# Single replacements in a minibinder against a DUF2384 domain protein

Target, a DUF2384 domain-containing protein from Gammaproteobacteria: MTRTQQILNVWGDTVAHGQSIQTAHDLIPLLRKGLPYAALERTLNAFQLSREEISVVLDLPLRTLARRKKTQRLAADESDRLYRLTRILAHAEQALGTRERAVQWLHRANQALNHATPLQLLDTDIGAEHVDQVLGRLEHGVFS

Starting minibinder, 78 residues: PFLSEEEVEREFENLFSNFESLDEFLSWLRSKRNSVNHIRFLLENAEILRRFFRRNGISDEAFRRFERELRRILREKQ

Predicted complex (target, then binder):
């Protein structure tokens, strides 16, 4: 299963609305239009993230989050940040083998991340890339 | 080229820091389809890691049990 398919599984079948999504490039129009609020809610539930945690990672104040729940659609920049988050969550699940391990790993301070939790670093592109590198080393080892 | 003792210890710490216990680490290695390279690294450097474990308060007996379990997992995957 490709990373794009793993992400779509988290967000739910209705995100594509019958469109053929095969690559990450195919997601660009969906992100520009804004993802449905259900994609955020499914991500939060699937990875046991609190509203406070996802608020910080997405740079989306709790009051704005409540408003997005009413309007049922995220802004484009919020959707792009949700994509970034979901991509890393899917990689963690793959690298650690189960969603439960990925959830636990995301909340632990990690020596390779200067004792930050992986989740704390997902609010920036640079932080997300560092977390992704740790997951890549975990997945493939020192000599693979 | 071979890794120095210090490099082996650093690479082990980087890997193990993702887990809270040896049992969790072994469970992950068993469940992970492509863990053979991780297990080979650990076994090839067992003497370095034994000394490292001892310095960190882990008995030789606990390390031997860990090493035996690594060998068992490797056999299961081959």

The site lay toward the target's C-terminus, combining hydrophobic residues (L96, W105, L138, V142, F143) with arginines (R101, R108, R137) and exposed backbone groups. The binder faced it with its first three helices and adjoining loops. All structures and binding effects here were model predictions, and experiments might show otherwise. Each mutant was compared with the incumbent, the best design up to that point.

## N18R

Binder N18, in helix 1, hydrogen-bonded to target W105 and N110 and lay against W105 and L138, while its backbone bonded to R108. With arginine there, predicted affinity fell sharply, and the starting design was kept. The mutant could not be placed reliably on the target. A long, charged side chain probably did not fit this partly hydrophobic niche.

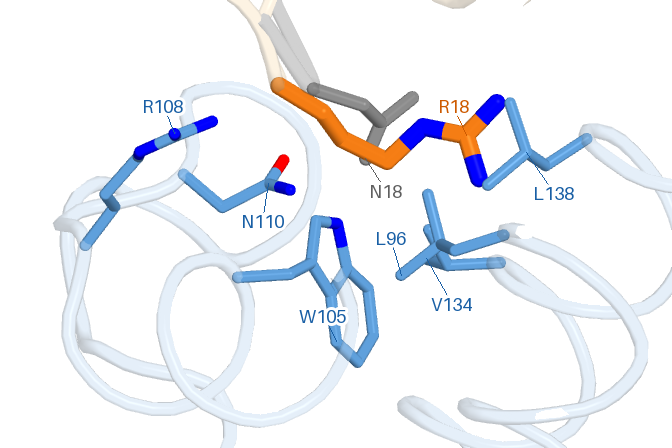
N18R laid onto the earlier design's pose near target W105, R108, N110 and L138, with the old side chain gray, the new one orange and target residues blue. Throughout, dashed lines are the polar contacts of just the one model drawn; the text follows the consensus of the predictions, so the two can differ.

## K32N

In the loop after helix 2, binder K32 rested against target E139 and hydrogen-bonded to its backbone. Asparagine left predicted affinity about level and was not adopted. It bonded to the backbone of target A95 instead, so one polar contact may have compensated for another.

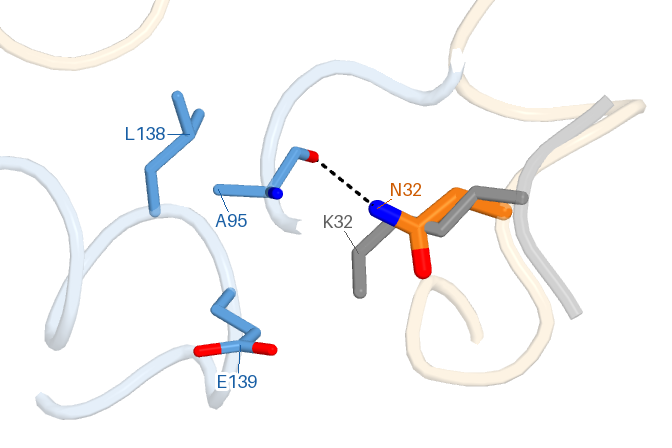
K32N with target A95, L138 and E139.

## S35A

Binder S35, in helix 3, had no lasting contact with the target. Predicted affinity rose with alanine, and this mutant became the incumbent. A35 made no steady contact either, but binder K32 gained a hydrogen bond to the backbone of target L138 while ceasing to rest against E139. Alanine favors helices more than serine does, so the benefit may have come indirectly from a steadier helix 3.

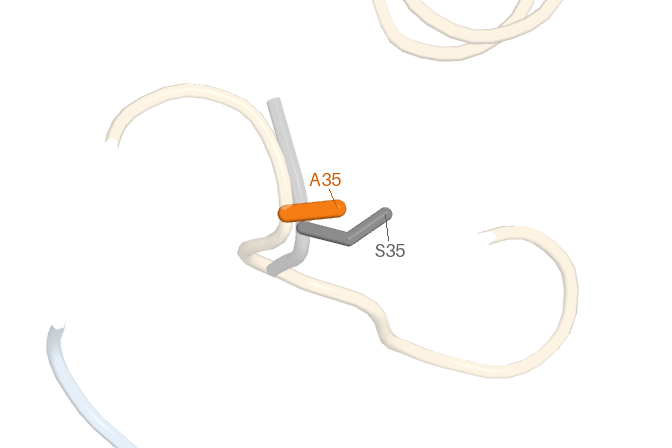
S35A, with no target residue close enough to be drawn.

## P1V

The binder's N-terminal proline formed no persistent target contact. Replacing it with valine made little difference to predicted affinity, and proline stayed. V1 only grazed target F143, probably too loosely to bury much hydrophobic surface.

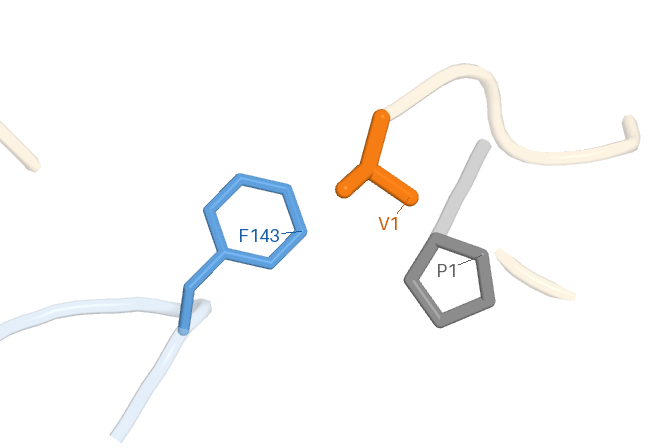
P1V near target F143, with the old binder laid onto the new pose.

## S27G

From helix 2, binder S27 hydrogen-bonded to target R101. Predicted affinity held steady with glycine, and the incumbent stood. G27 had only marginal contact with R101. Elsewhere, binder F41 met target V142, and binder K32 lost its bond to the L138 backbone. The serine's hydrogen bond appeared dispensable, perhaps because water could readily replace it.

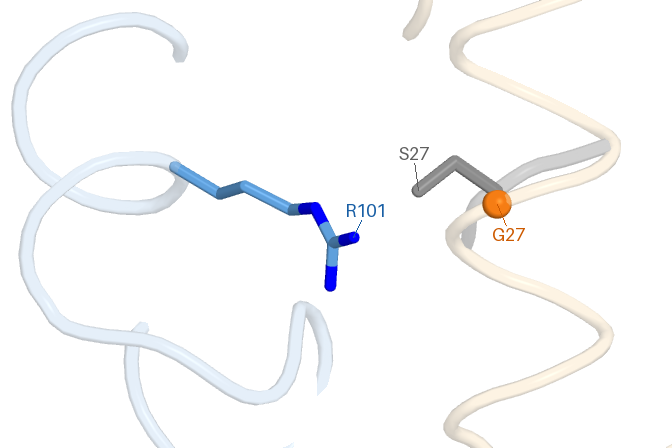
S27G with target R101.

## E20Q

Binder E20, in the loop between helices 1 and 2, lay along target R108 and formed a salt bridge with it. The glutamine mutant had much the same predicted affinity and was set aside. Q20 stayed against R108 without the salt bridge, while binder K32 and F41 gained contact with target E139 and V142, respectively. The charge pair seemed to offer little net benefit.

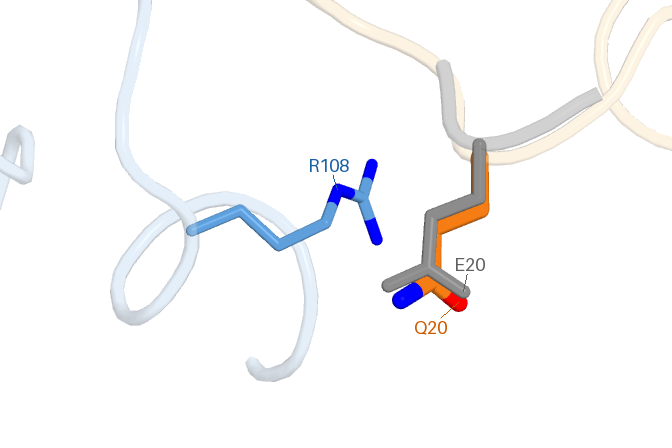
E20Q with target R108.

## N18S

Serine replaced binder N18, the hydrogen-bonding partner of target W105 and N110. No clear change in predicted affinity followed, so asparagine remained. S18 preserved those bonds, the backbone bond to R108 and the contact with L138, although it no longer nestled against W105. A small, neutral, polar side chain apparently sufficed where arginine had not.

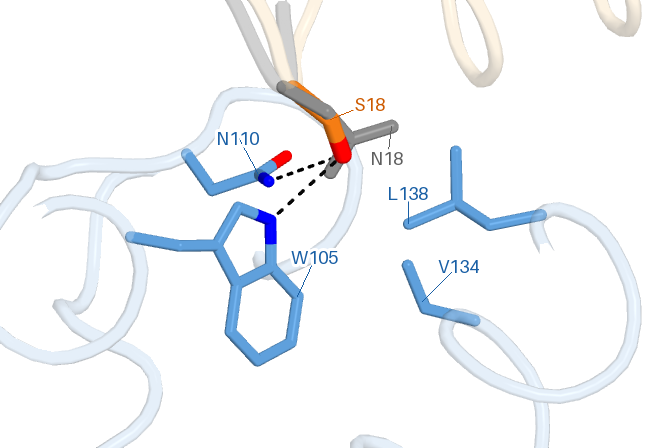
N18S with target W105, N110, V134 and L138.

## E20A

Binder E20, still salt-bridged to target R108, was shortened to alanine. Predicted affinity rose, and the replacement joined S35A in the incumbent. A20 merely brushed R108. Binder S17 exchanged a hydrogen bond to target N110 for one to the Q111 backbone, and binder F41 gained contact with V142. Since removing the charge with glutamine had been neutral, the smaller size probably mattered, perhaps by letting the loop settle differently.

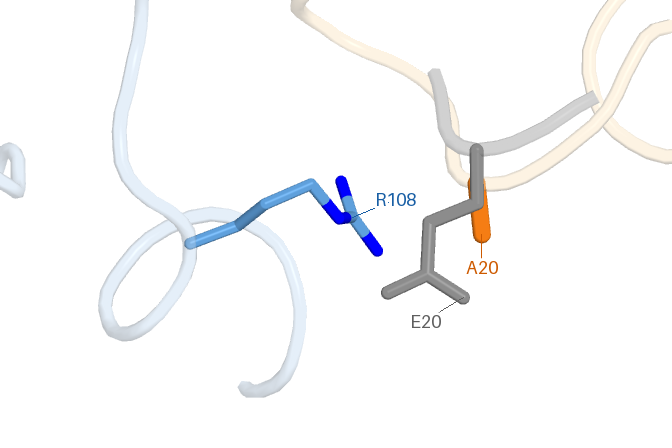
E20A with target R108.

## N18F

Phenylalanine took the place of binder N18, which bridged target W105 and N110 through hydrogen bonds. This lowered predicted affinity, and the mutant was dropped. F18 fitted against target L96, W105, V134 and L138 and kept the backbone bond to R108, but could not form the side-chain bonds. Binder L15 gained contact with V142, whereas binder L3, N14 and S17 lost interactions with F143, A112 and Q111, respectively. The added hydrophobic contact probably did not repay the lost polar bonds and the disturbance along helix 1.

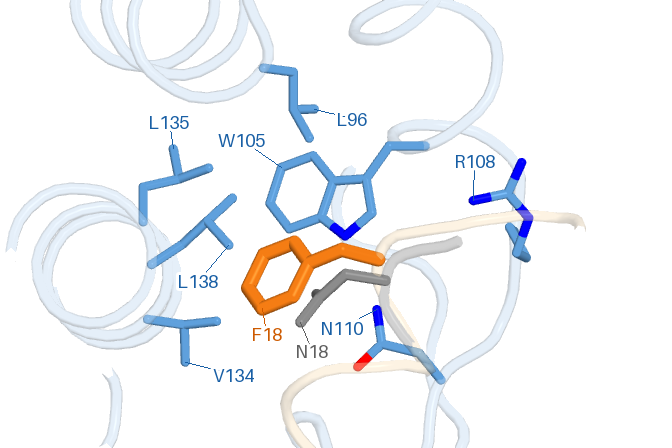
N18F with target L96, W105, R108, N110, V134 and L138.

## S27D

Aspartate was placed at binder position 27, where serine had hydrogen-bonded to target R101. Predicted affinity was essentially unchanged, and serine was retained. Despite its complementary charge, D27 made only slight contact with R101 and formed no salt bridge. Together with the glycine mutant, this suggested a tolerant position.

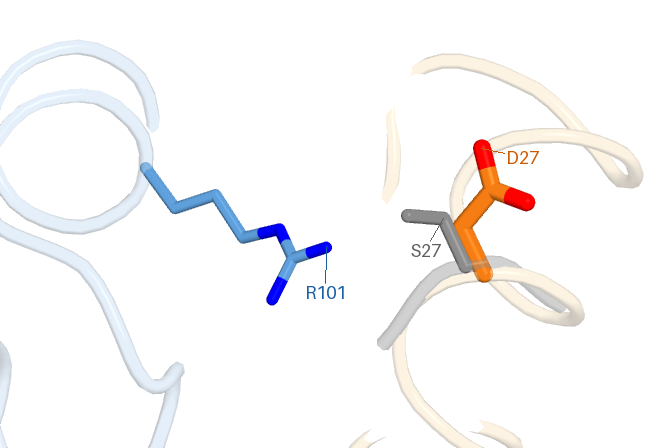
S27D with target R101.

## E11Y

Binder E11, in helix 1, formed a salt bridge with target R137 and leaned against V142. Predicted affinity fell with tyrosine, which was not kept. Y11 maintained the V142 contact but lost the salt bridge. Either the missing charge or the bulky, rigid ring could have been responsible.

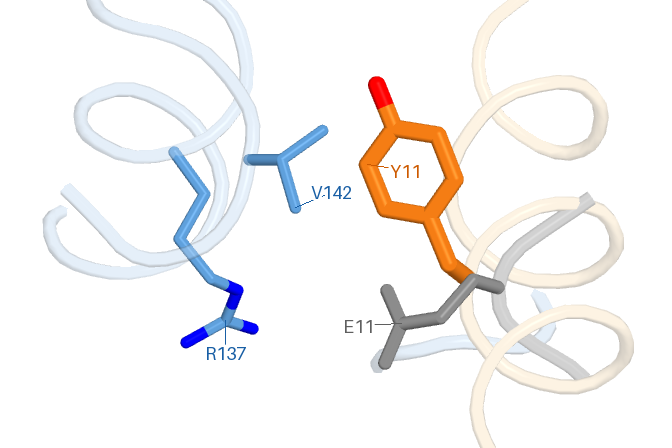
E11Y with target R137 and V142.

## E11Q

Binder E11, paired with target R137 and touching V142, was next changed to glutamine. Predicted affinity stayed about the same, leaving the incumbent in place. Like tyrosine, Q11 kept the V142 contact without the salt bridge. Because glutamine closely matches glutamate in size, the comparison pointed to shape more than charge as tyrosine's drawback.

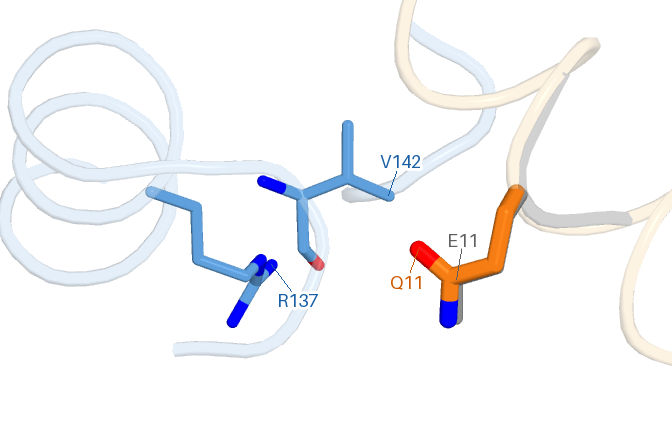
E11Q with target R137 and V142.

## N18D

Aspartate replaced binder N18 in its hydrogen-bonded niche beside target W105, N110 and L138. A large fall in predicted affinity ruled the mutant out. No dependable bound arrangement emerged, so its contacts could not be assessed. Aspartate is nearly the shape of asparagine, but is charged and lacks the amide's hydrogen-bond donor. With both charged replacements poorly tolerated and serine accepted, the niche seemed to require neutrality.

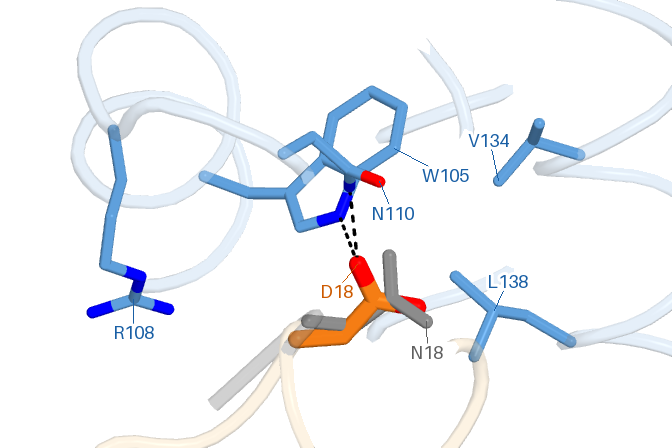
N18D with target W105, R108, N110, V134 and L138.

## H38F

Binder H38, in helix 3, hydrogen-bonded to the backbone of target L138 and lay over G141. Phenylalanine raised predicted affinity and was carried forward alongside S35A and E20A. F38 gave up the hydrogen bond and sat against L138, G141 and F143. Binder N37 reached G141, binder E11 shifted from V142 to F143, and binder L3 and F41 lost contact with F143 and V142, respectively. A nonpolar ring probably suited this largely hydrophobic surface better than the polar imidazole.

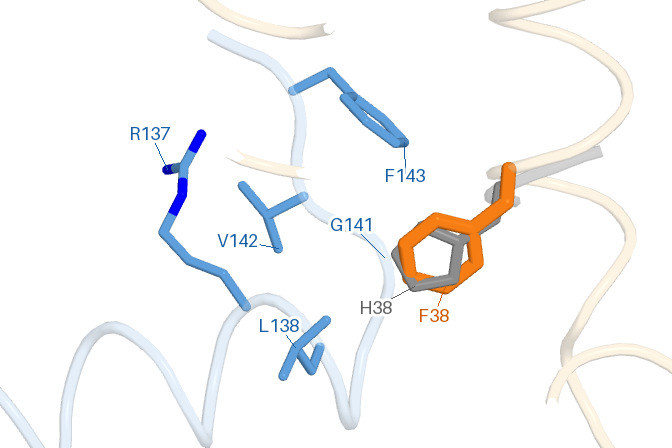
H38F with target L138, G141, V142 and F143.

## A20M

Binder A20, which only skimmed target R108, was lengthened to methionine. Predicted affinity fell, and alanine stayed. M20 lay against both Q104 and R108, so its added contacts did not explain the loss. With glutamate, glutamine and methionine all trailing alanine, this loop position appeared to prefer a short side chain.

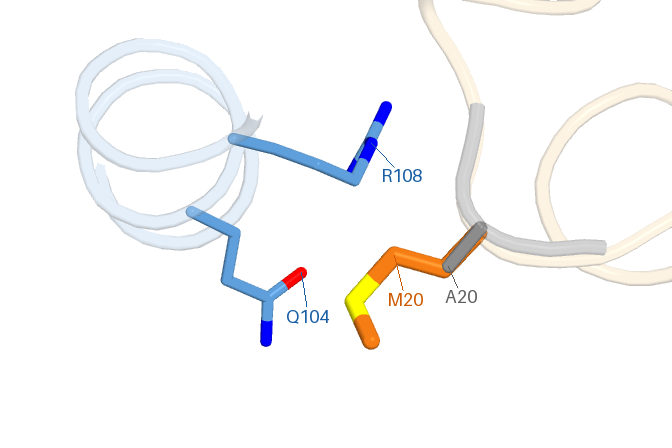
A20M with target Q104 and R108.

## S31Q

In the incumbent, binder S31 of helix 2 made only glancing contact with target R101. The glutamine mutant had lower predicted affinity and was discarded. Q31 hydrogen-bonded to R101, but binder N37 lost contact with target G141. Accommodating the longer side chain may have shifted the neighboring interface at a cost the new bond did not cover.

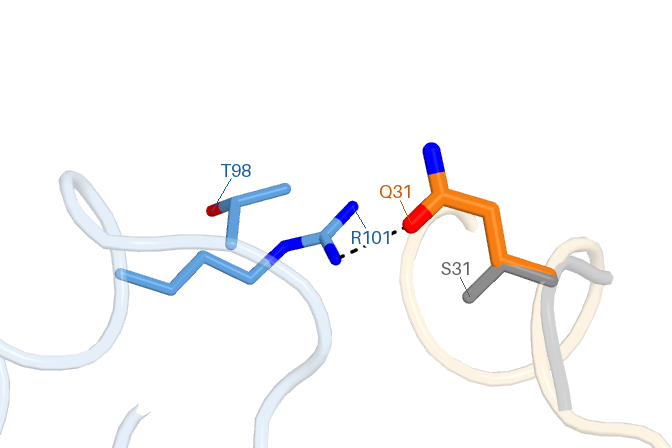
S31Q with target T98 and R101.

## E11D

Binder E11, by now salt-bridged to target R137 and resting against F143, was shortened to aspartate. Predicted affinity fell, so glutamate remained. D11 left both partners for the target's terminal S144, hydrogen-bonding to its side chain and backbone. Binder S17 switched from the Q111 backbone back to N110, and binder N37 lost contact with G141. Aspartate preserved the charge, whereas the tolerated glutamine preserved the length, suggesting that reach and shape mattered most here.

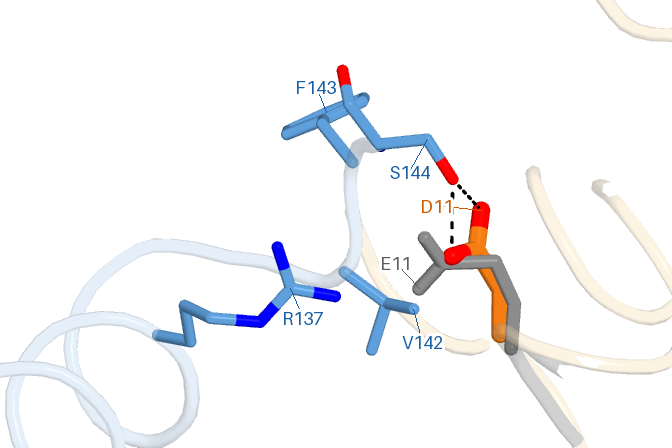
E11D with target R137, V142, F143 and S144.

## E13F

On helix 1, binder E13 had only fleeting contact with target Q111. With phenylalanine, predicted affinity rose, and this mutant became the incumbent. F13 lay against Q111 and A112, while binder N14 lost contact with A112 and binder S17 traded its Q111 interactions for a backbone hydrogen bond to N110. Binder A20 closed against R108, and binder E24 regained a salt bridge to that arginine. The ring probably covered loop surface that glutamate had left unused, though the neighboring adjustments may also have helped.

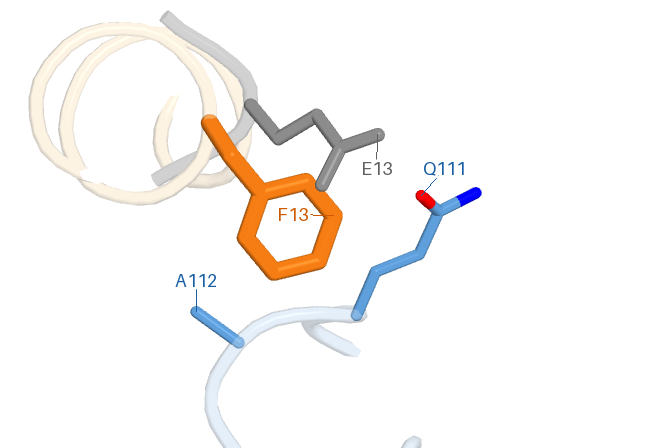
E13F with target Q111 and A112.

## W28Y

Binder W28, in helix 2, hydrogen-bonded to the backbone of target A95 and lay against L96 and L138. Tyrosine brought a fall in predicted affinity and was not adopted. Y28 bonded to the backbones of both A95 and L138 and still met L96, but lost the hydrophobic contact with L138. Tryptophan's broader ring probably filled the space between the leucines better, outweighing the added hydrogen bond.

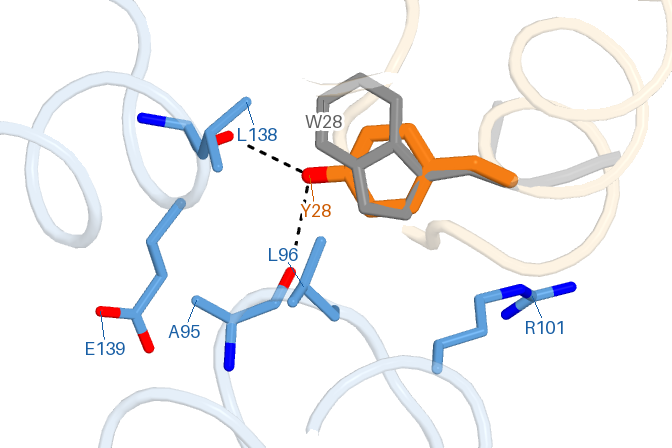
W28Y with target A95, L96, R101, L138 and E139.

## The resulting design

The best design overall carried E13F+E20A+S35A+H38F. Its predicted affinity was far higher than that of the starting binder, and its interface was modelled with confidence.

Final sequence: PFLSEEEVEREFFNLFSNFASLDEFLSWLRSKRNAVNFIRFLLENAEILRRFFRRNGISDEAFRRFERELRRILREKQ

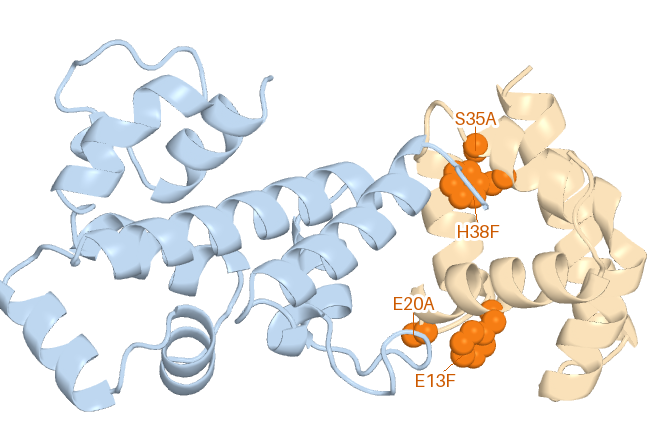
The whole final complex, with the target pale blue, the binder pale orange and side chains that differ from the start shown as orange spheres.

## What the predictions favored

The predictions favored aromatic binder residues over the target's hydrophobic surface: tryptophan at 28 against L96 and L138, and phenylalanine at 38 against L138 and G141. Binder F19 and F41, neither of which was varied, extended this coverage across the leucines and F143. Another phenylalanine, at 13, was favored against the target's Q111–A112 loop.

Binder position 18 was the most sensitive of those tested, and called for a compact, neutral side chain, asparagine or serine, able to hydrogen-bond to target W105 and N110. Position 11 suited glutamate or glutamine. Alanine was preferred at 20, beside target R108, and at 35, which made no steady target contact. Positions 1, 27 and 32 tolerated the replacements tried.

The modelled results argued above all against a charge at binder position 18. They also disfavored phenylalanine there, tyrosine or aspartate at 11, long side chains at 20, tyrosine at 28 and glutamine at 31. Pairing acids with the target's arginines or adding hydrogen bonds did not reliably raise predicted affinity, and the fit of each side chain appeared to matter more.